# Substitutions in a minibinder against a MerR family regulator

The target is a MerR family transcriptional regulator from Nocardiopsis, possibly a single domain of it.

Target sequence: MKSSEANDGVRPADGRSGGELTIGELARSFGLATHVLRHWESVGVLVPARRSGGQRRYTDDQRCRVALVLRAQRAGMSLARIREALDAPDQQALRDLLSAHLDELARRMEQLREAMEMLEHSMACRHPNTVECPRARELLENTTAVCTGEAHTGGTGREKGPGPLRGAVSG

Starting binder: SEEEENAEDIKATVADMMKDPEIKEKMAANNGKITKEDVIAWLARSFLMTEEDARELFDKNYDDFTKEIDEYLQ

A model of the two together, with the target as the first chain:
């Protein structure tokens, strides 16, 4: 089995990022901790270009790979899903995976939109308790109920009860 | 020596975590203690990864993380 190692000995003569980087230099260029990149290698998302002198070496191809992975993570993709995308056997499998992720993002956007509407309504609503407001209830139940306020009594539940609940703390 | 470098990197990461205002607030609310889930959540947001990925990172480096956290809690 032949190894296609090419130690071209490129020096940073002109200070370009085209030279080889160590794992620490690569991590610093992206503001990452080095152990994060070691983890990416362990899960198969990053592979060094070669090893030299016992050190992993990285080129511009790996810098581009790191940038791509960071962008995918900002899109909410797990490393496992990113690895599946990198390992996709064909373009259709890749599109199917990305389409499923787009559907997930669309669902989260709708949930956030609904949350924003509820908060905006609460700021304009004259009810003292948001959960008693029919408009807030409508957003939670996805109905057409209107705000009537006085039909509900939950906001007057000042109670003779005990003090605040103590949280159970466990590690 | 890769193990020593990895441990030093984790030590630095824990030090940064202990400076985070949200972590300080959680510790103050929990008698100076921090839960595994709080650490995982911090890792996820600080390194832009899912909580699943952050949990895997933490579990793979459990001894180094817990050692450094315990040293801060003494």
């Amino acid at each position: 089995m032949k190894s296609s190692e090419a130690n071209d000995g490129v020096r940073p003569a002109d200070g370009r990022s085209g030279g080889e980087l160590t794992i620490g230099e690569l991590a610093r260029s992206f503001g990452l901790a080095t152990h994060v990149l070691r983890h990416w290698e362990s899960v198969g998302v990053l592979v060094p270009a070669r090893r030299s002198g016992g050190q992993r070496r990285y080129t511009d191809d790996q810098r581009c790979r790191v940038a791509l992975v960071l962008r995918a993570q900002r899109a909410g993709m797990s490393l496992a899903r990113i690895r599946e995308a990198l390992d996709a056997p064909d373009q259709q499998a890749l599109r199917d995976l990305l389409s499923a992720h787009l559907d997930e993002l669309a669902r989260r956007m709708e949930q956030l939109r609904e949350a924003m509407e509820m908060l905006e309504h609460s700021m304009a609503c004259r009810h003292p308790n948001t959960v008693e407001c029919p408009r807030a209830r409508e957003l939670l139940e996805n109905t057409t109920a209107v705000c009537t306020g006085e039909a509900h009594t939950g906001g007057t539940g000042r109670e003779k009860g005990p003090g605040p609940l103590r949280g159970a703390v466990s590690g | 020596s890769e193990e020593e470098e990895n441990a030093e990197d984790i030590k630095a990461t824990v030090a940064d975590m202990m400076k985070d205002p949200e972590i300080k607030e959680k510790m103050a609310a929990n008698n100076g203690k921090i839960t595994k889930e709080d650490v995982i959540a911090w890792l996820a947001r600080s390194f832009l990864m899912t909580e699943e990925d952050a949990r895997e990172l933490f579990d793979k480096n459990y001894d180094d993380f817990t050692k450094e956290i315990d040293e801060y809690l003494q």

Every structure and effect reported here was computed by a prediction model, not measured.

## I10->R and D53->E

Binder I10, in helix 1, rested against target H35. D53, in helix 4, lay against target S78 and L79 and hydrogen-bonded to the L79 backbone. The variant was a poorer predicted binder than the starting design and could not be docked reliably. Both new side chains are longer and may have fitted badly.

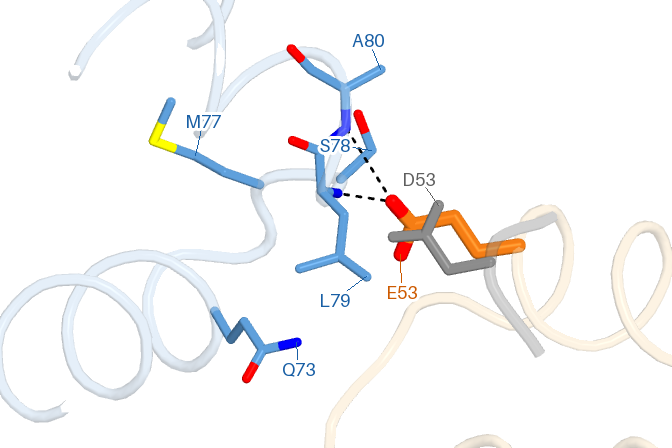
D53->E near target S78 and L79, with the old side chain gray, the new one orange and target residues blue. Only one of the repeated predictions is pictured each time, with dashes for its possible hydrogen bonds; the text goes by what most predictions agree on, which may be fewer bonds.

## I34->P and T50->V

Both binder positions lie in loops: I34 had no lasting target contact, while T50 touched target S78. The result was a far better predicted binder and became the current lead. P34 stayed off the interface, and V50 reached target G76 as well as S78. Swapping a hydroxyl for a methyl may have improved packing, though proline could also have stiffened its loop.

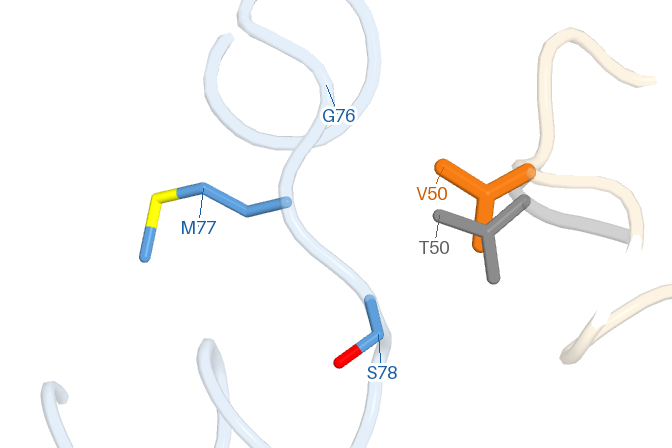
T50->V beside target G76, M77 and S78.

## N6->Q and I10->N

In binder helix 1, N6 grazed target H35 and R38, and I10 leaned on H35. This pair made a much poorer predicted binder, with no dependable binding mode. Losing hydrophobic cover for the histidine ring is one plausible cause.

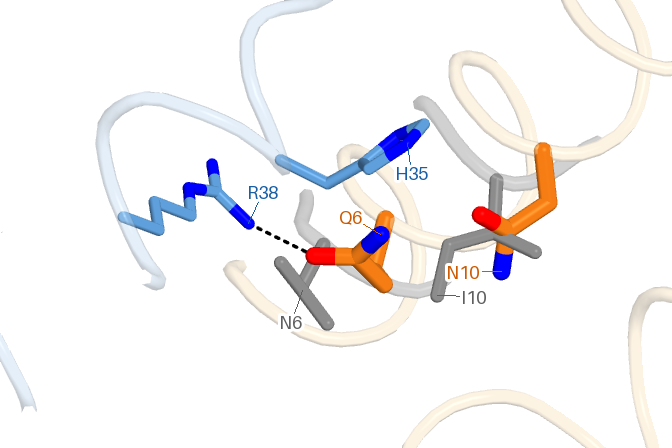
N6->Q and I10->N near target H35 and R38.

## N6->D and E52->R

Binder N6 lightly touched target H35 and R38, and E52, in helix 4, skimmed target S78. The variant was a poorer predicted binder. Yet D6 formed a salt bridge with target R38 and a hydrogen bond to T34, while R52 brushed target S78 and A80. Binder D9 traded packing on H35 for a hydrogen bond to T34. These contacts do not explain the decline.

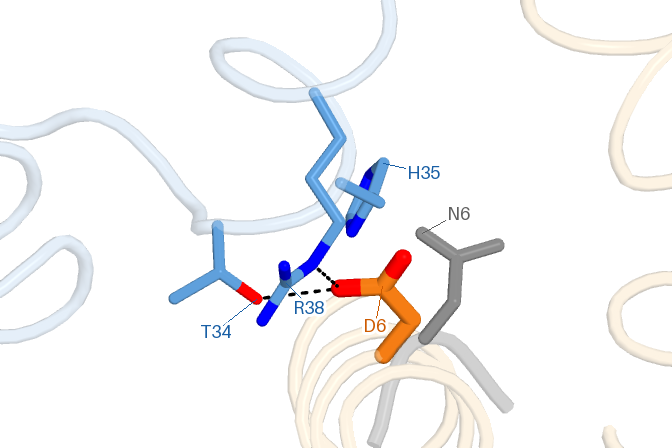
N6->D beside target T34, H35 and R38.

## D9->S and E56->A

Binder D9, in helix 1, sat against target T34 and H35, and E56, in helix 4, against target H39. A better predicted binder resulted, and it replaced the current lead. S9 kept the packing and hydrogen-bonded to the backbone of T34 and H35, binder N6 settled onto H35, and A56 only grazed H39. Serine's small size probably let its hydroxyl approach the backbone, although alanine may also have contributed.

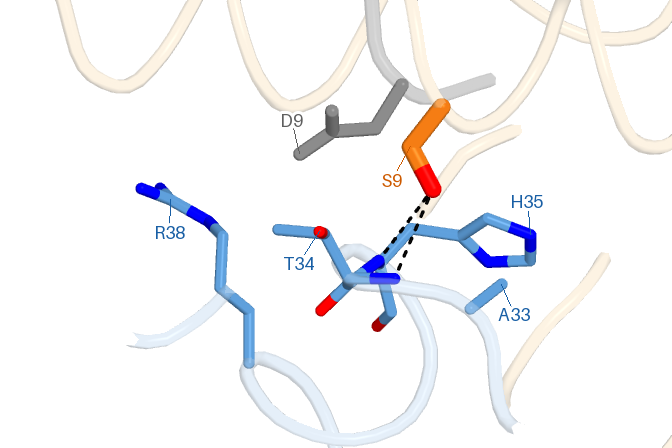
D9->S beside target A33, T34, H35 and R38.

## E2->G, S9->A and I10->V

In binder helix 1, E2 formed salt bridges with target R38, R51 and R56, S9 bonded to the T34 and H35 backbone, and I10 touched H35. The trio gave a far poorer predicted binder whose placement was uncertain. Removing a charge, a hydroxyl and a methyl group together may have loosened the helix's hold.

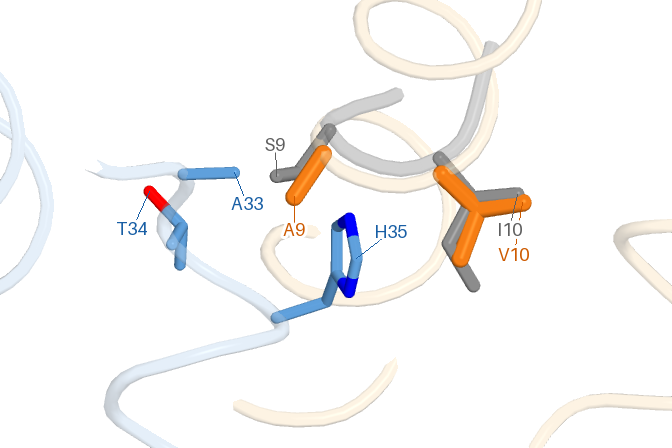
S9->A and I10->V, overlaid on the earlier design's pose, near target A33, T34 and H35.

## F47->I and A56->I

Binder F47, in helix 3, covered target L32, A33 and V36, while A56 just reached target H39. Predicted binding was essentially unchanged, so the current lead stayed. I47 touched only V36, and binder L57 lost contact with that residue, but I56 packed against H39. The gain may have offset the losses.

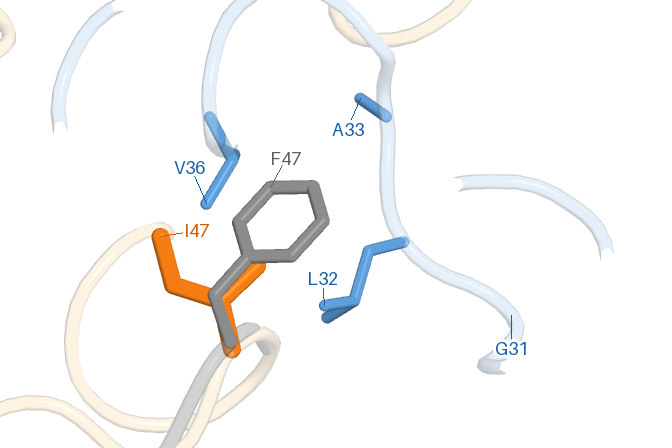
F47->I beside target L32, A33 and V36.

## L48->F and D53->K

Binder loop residue L48 brushed target Q73 and R74, and D53 bonded to the target L79 backbone. This was a much poorer predicted binder, lacking a trustworthy docked structure. Lysine cannot accept a hydrogen bond as aspartate can, which may have mattered, as may phenylalanine's bulk.

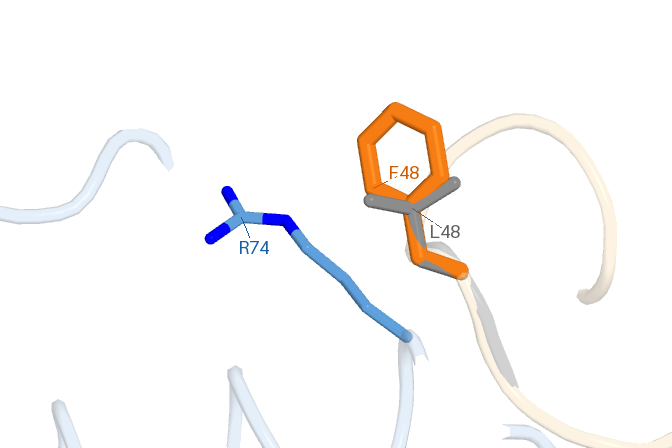
L48->F, overlaid on the earlier design's pose, near target R74.

## E2->K and L48->I

Binder E2 paired with three target arginines, and L48 had marginal contact with target Q73 and R74. The variant was a comparable predicted binder and was not kept. K2 packed against target R38 but put positive charge near R51 and R56, while I48 packed against R74. The salt bridges seemed dispensable here, unless I48 compensated.

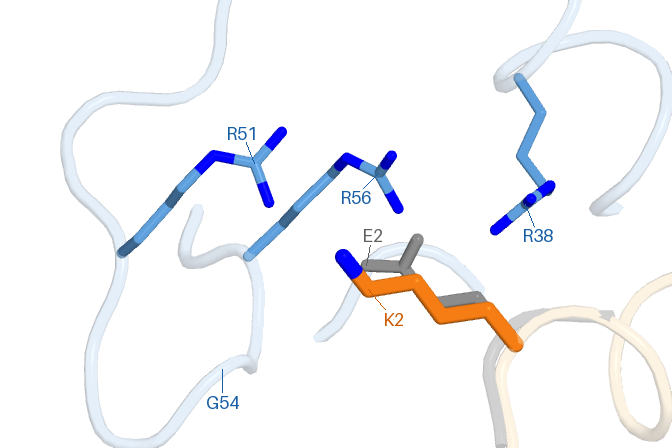
E2->K near target R38, R51 and R56.

## E3->A, E5->R and N6->R

In binder helix 1, E3 skimmed target R38, E5 skimmed target I23, and N6 touched H35 and hydrogen-bonded to R38. Together the substitutions produced a far poorer predicted binder with no clear docking position. The large shift toward positive charge probably suited this arginine-rich surface badly.

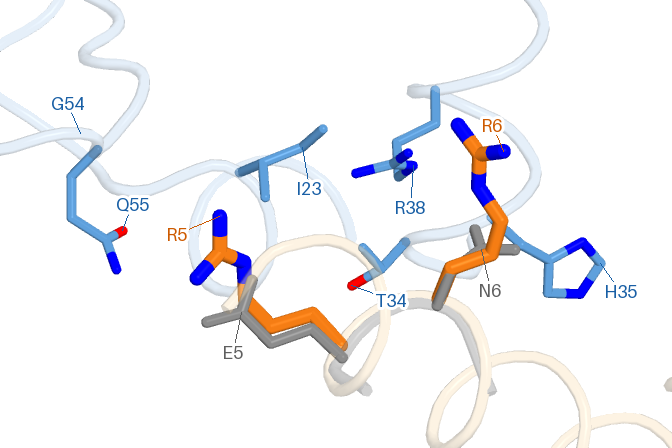
N6->R and E5->R, overlaid on the earlier design's pose, near target I23, H35 and R38.

## E52->D and K60->R

In binder helix 4, E52 grazed target S78 and K60 hydrogen-bonded to target S42. The variant was neither a better nor a poorer predicted binder, and was set aside. R60 bonded to both H39 and S42, but D52 made no stable contact and binder E2 lost its salt bridge to R38. These changes may have cancelled out.

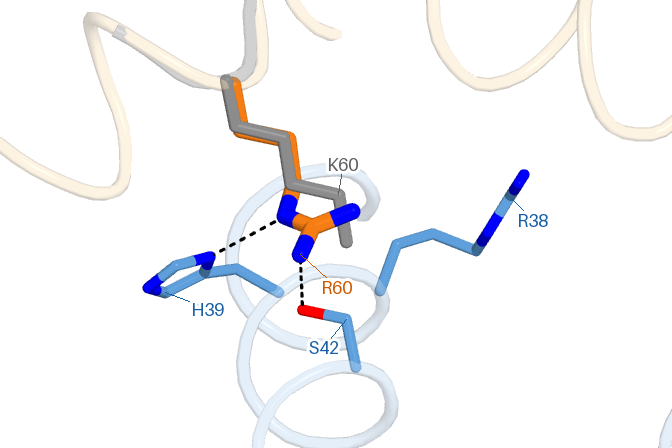
K60->R beside target R38, H39 and S42.

## S9->M, T13->Q and V50->Q

Binder S9 bonded to the target T34 and H35 backbone, T13, also in helix 1, bonded to H35, and V50 lay against target G76 and S78. The outcome was a much poorer predicted binder that could not be placed with confidence. All three replacements are larger and probably crowded close-fitting sites.

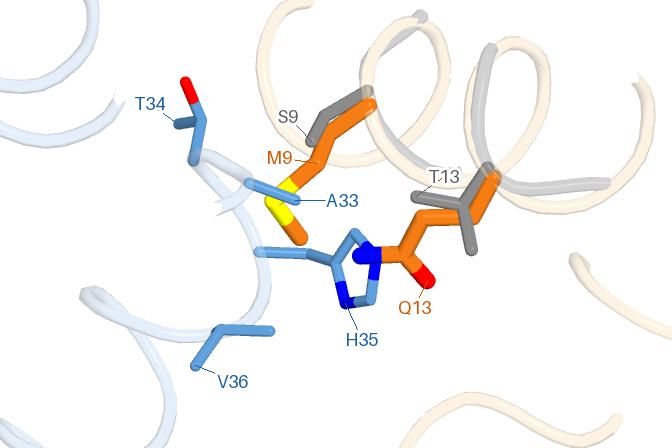
S9->M and T13->Q, overlaid on the earlier design's pose, near target T34, H35 and V36.

## L48->N, D53->Y and K60->D

Binder L48 brushed target Q73 and R74, while D53 and K60 hydrogen-bonded to the target L79 backbone and S42, respectively. This variant was a far poorer predicted binder, without a reliable modelled complex. Both hydrogen bonds were plausibly lost, and tyrosine may have been too bulky beside L79.

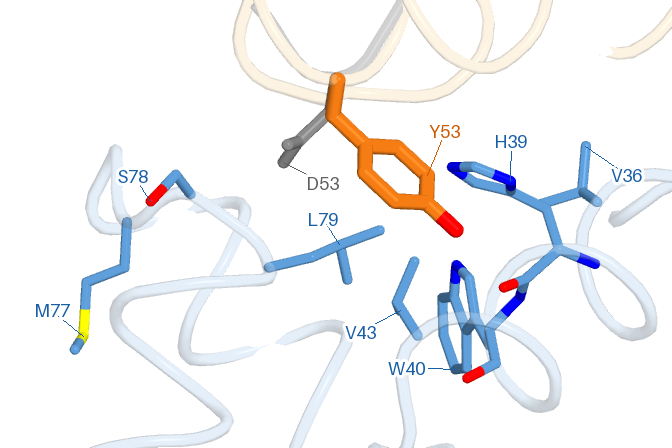
D53->Y, overlaid on the earlier design's pose, near target M77, S78 and L79.

## E2->Q and E5->V

Binder E2 made salt bridges to target R38, R51 and R56, and E5 only just reached target I23. The pair yielded a much poorer predicted binder with unresolved docking. Lost salt bridges alone are an unconvincing reason, since K2 had been tolerated. Removing a second negative charge, or valine's low helix propensity, may have contributed.

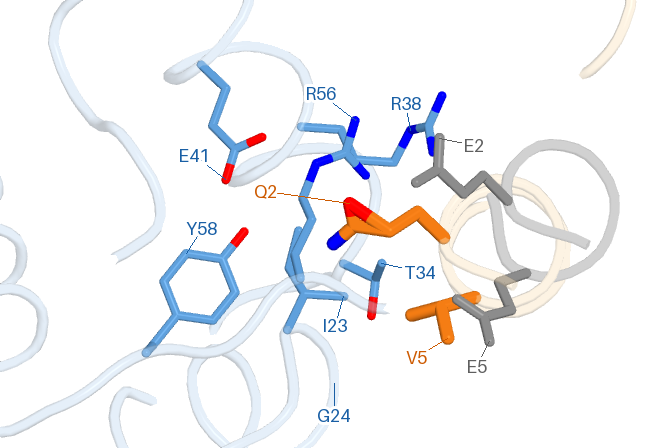
E2->Q and E5->V, overlaid on the earlier design's pose, near target I23, R38 and R56.

## E2->K and N6->A

Binder E2 engaged the three target arginines, while N6 touched target H35 and hydrogen-bonded to R38. A far poorer predicted binder emerged. K2 sat near the like charges of R51 and R56, and A6 scarcely reached R38. Because K2 had been tolerated alongside I48, losing N6 is the likelier cause, though it was not isolated.

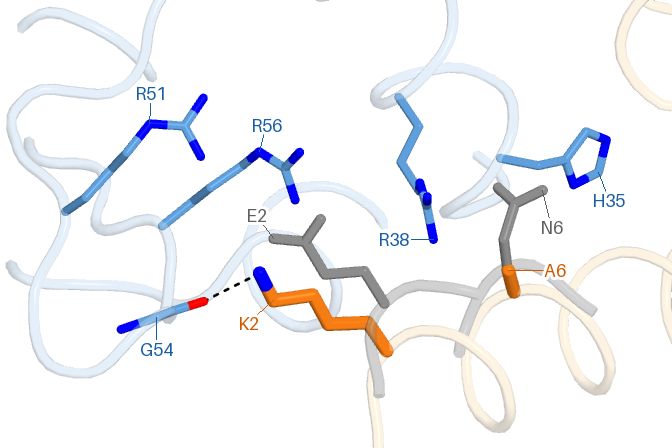
E2->K and N6->A near target H35, R38, R51 and R56.

## L48->Q, F65->Y and D70->N

Binder L48 grazed target Q73 and R74. In helix 4, F65 rested on target H35 and D70 had no persistent target contact. The variant was a better predicted binder and took over as the current lead. Q48 hydrogen-bonded to R74, and Y65 added a hydrogen bond to H35 while keeping its packing, although binder N6 stopped packing against R38. Either new bond could account for the gain, and N70, still off the interface, cannot be excluded.

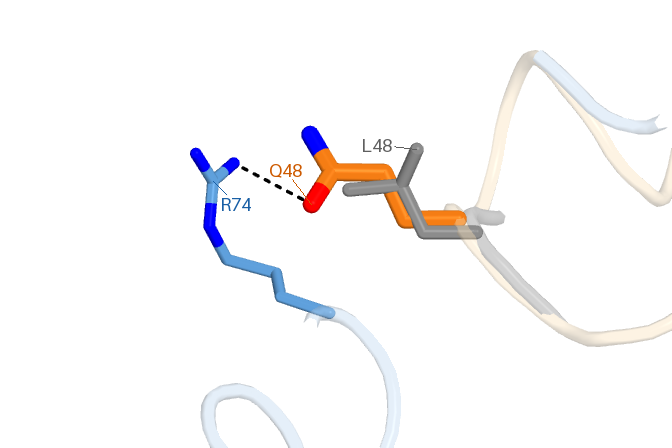
L48->Q beside target R74.

## The final design and what the target wants

That last variant was the best overall, a far better predicted binder than the start, with a confidently modelled interface. It carried I34->P, T50->V, D9->S, E56->A, L48->Q, F65->Y and D70->N.

Final binder: SEEEENAESIKATVADMMKDPEIKEKMAANNGKPTKEDVIAWLARSFQMVEEDARALFDKNYDDYTKEINEYLQ

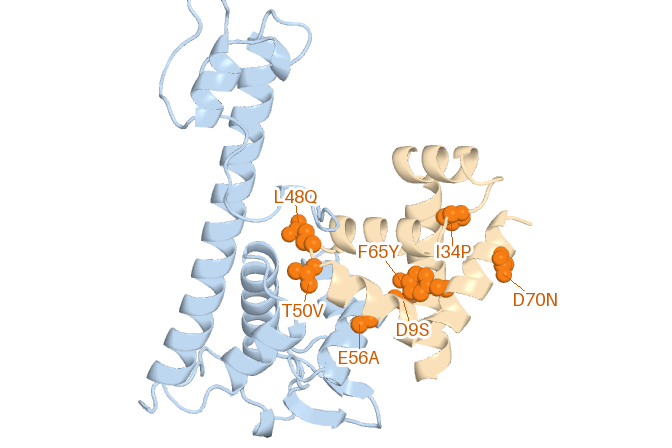
The whole final complex, with the target pale blue, the binder pale orange and side chains that differ from the start as orange spheres.

Substitutions always came in groups, so preferences at single positions are inferences. The predictions favor surrounding target H35 with small polar side chains at binder positions 6, 9 and 13 (asparagine, serine, threonine), hydrophobic ones at 10 and 57 (isoleucine, leucine), and a tyrosine at 65 that both packs and hydrogen-bonds.

Along the target loop from G76 to S78 and the adjoining L79, they favor a compact valine at binder position 50 and a short aspartate at 53. Binder position 48 suits a glutamine that can bond to target R74, and position 47 a hydrophobic side chain against target V36.

The predictions argue against replacing binder N6, I10 or D53, since every variant that did so fared worse. They also discourage enlarging the small residues at binder positions 9, 13 and 50 together, and stripping several negative charges from the start of helix 1, which faces the target's arginines.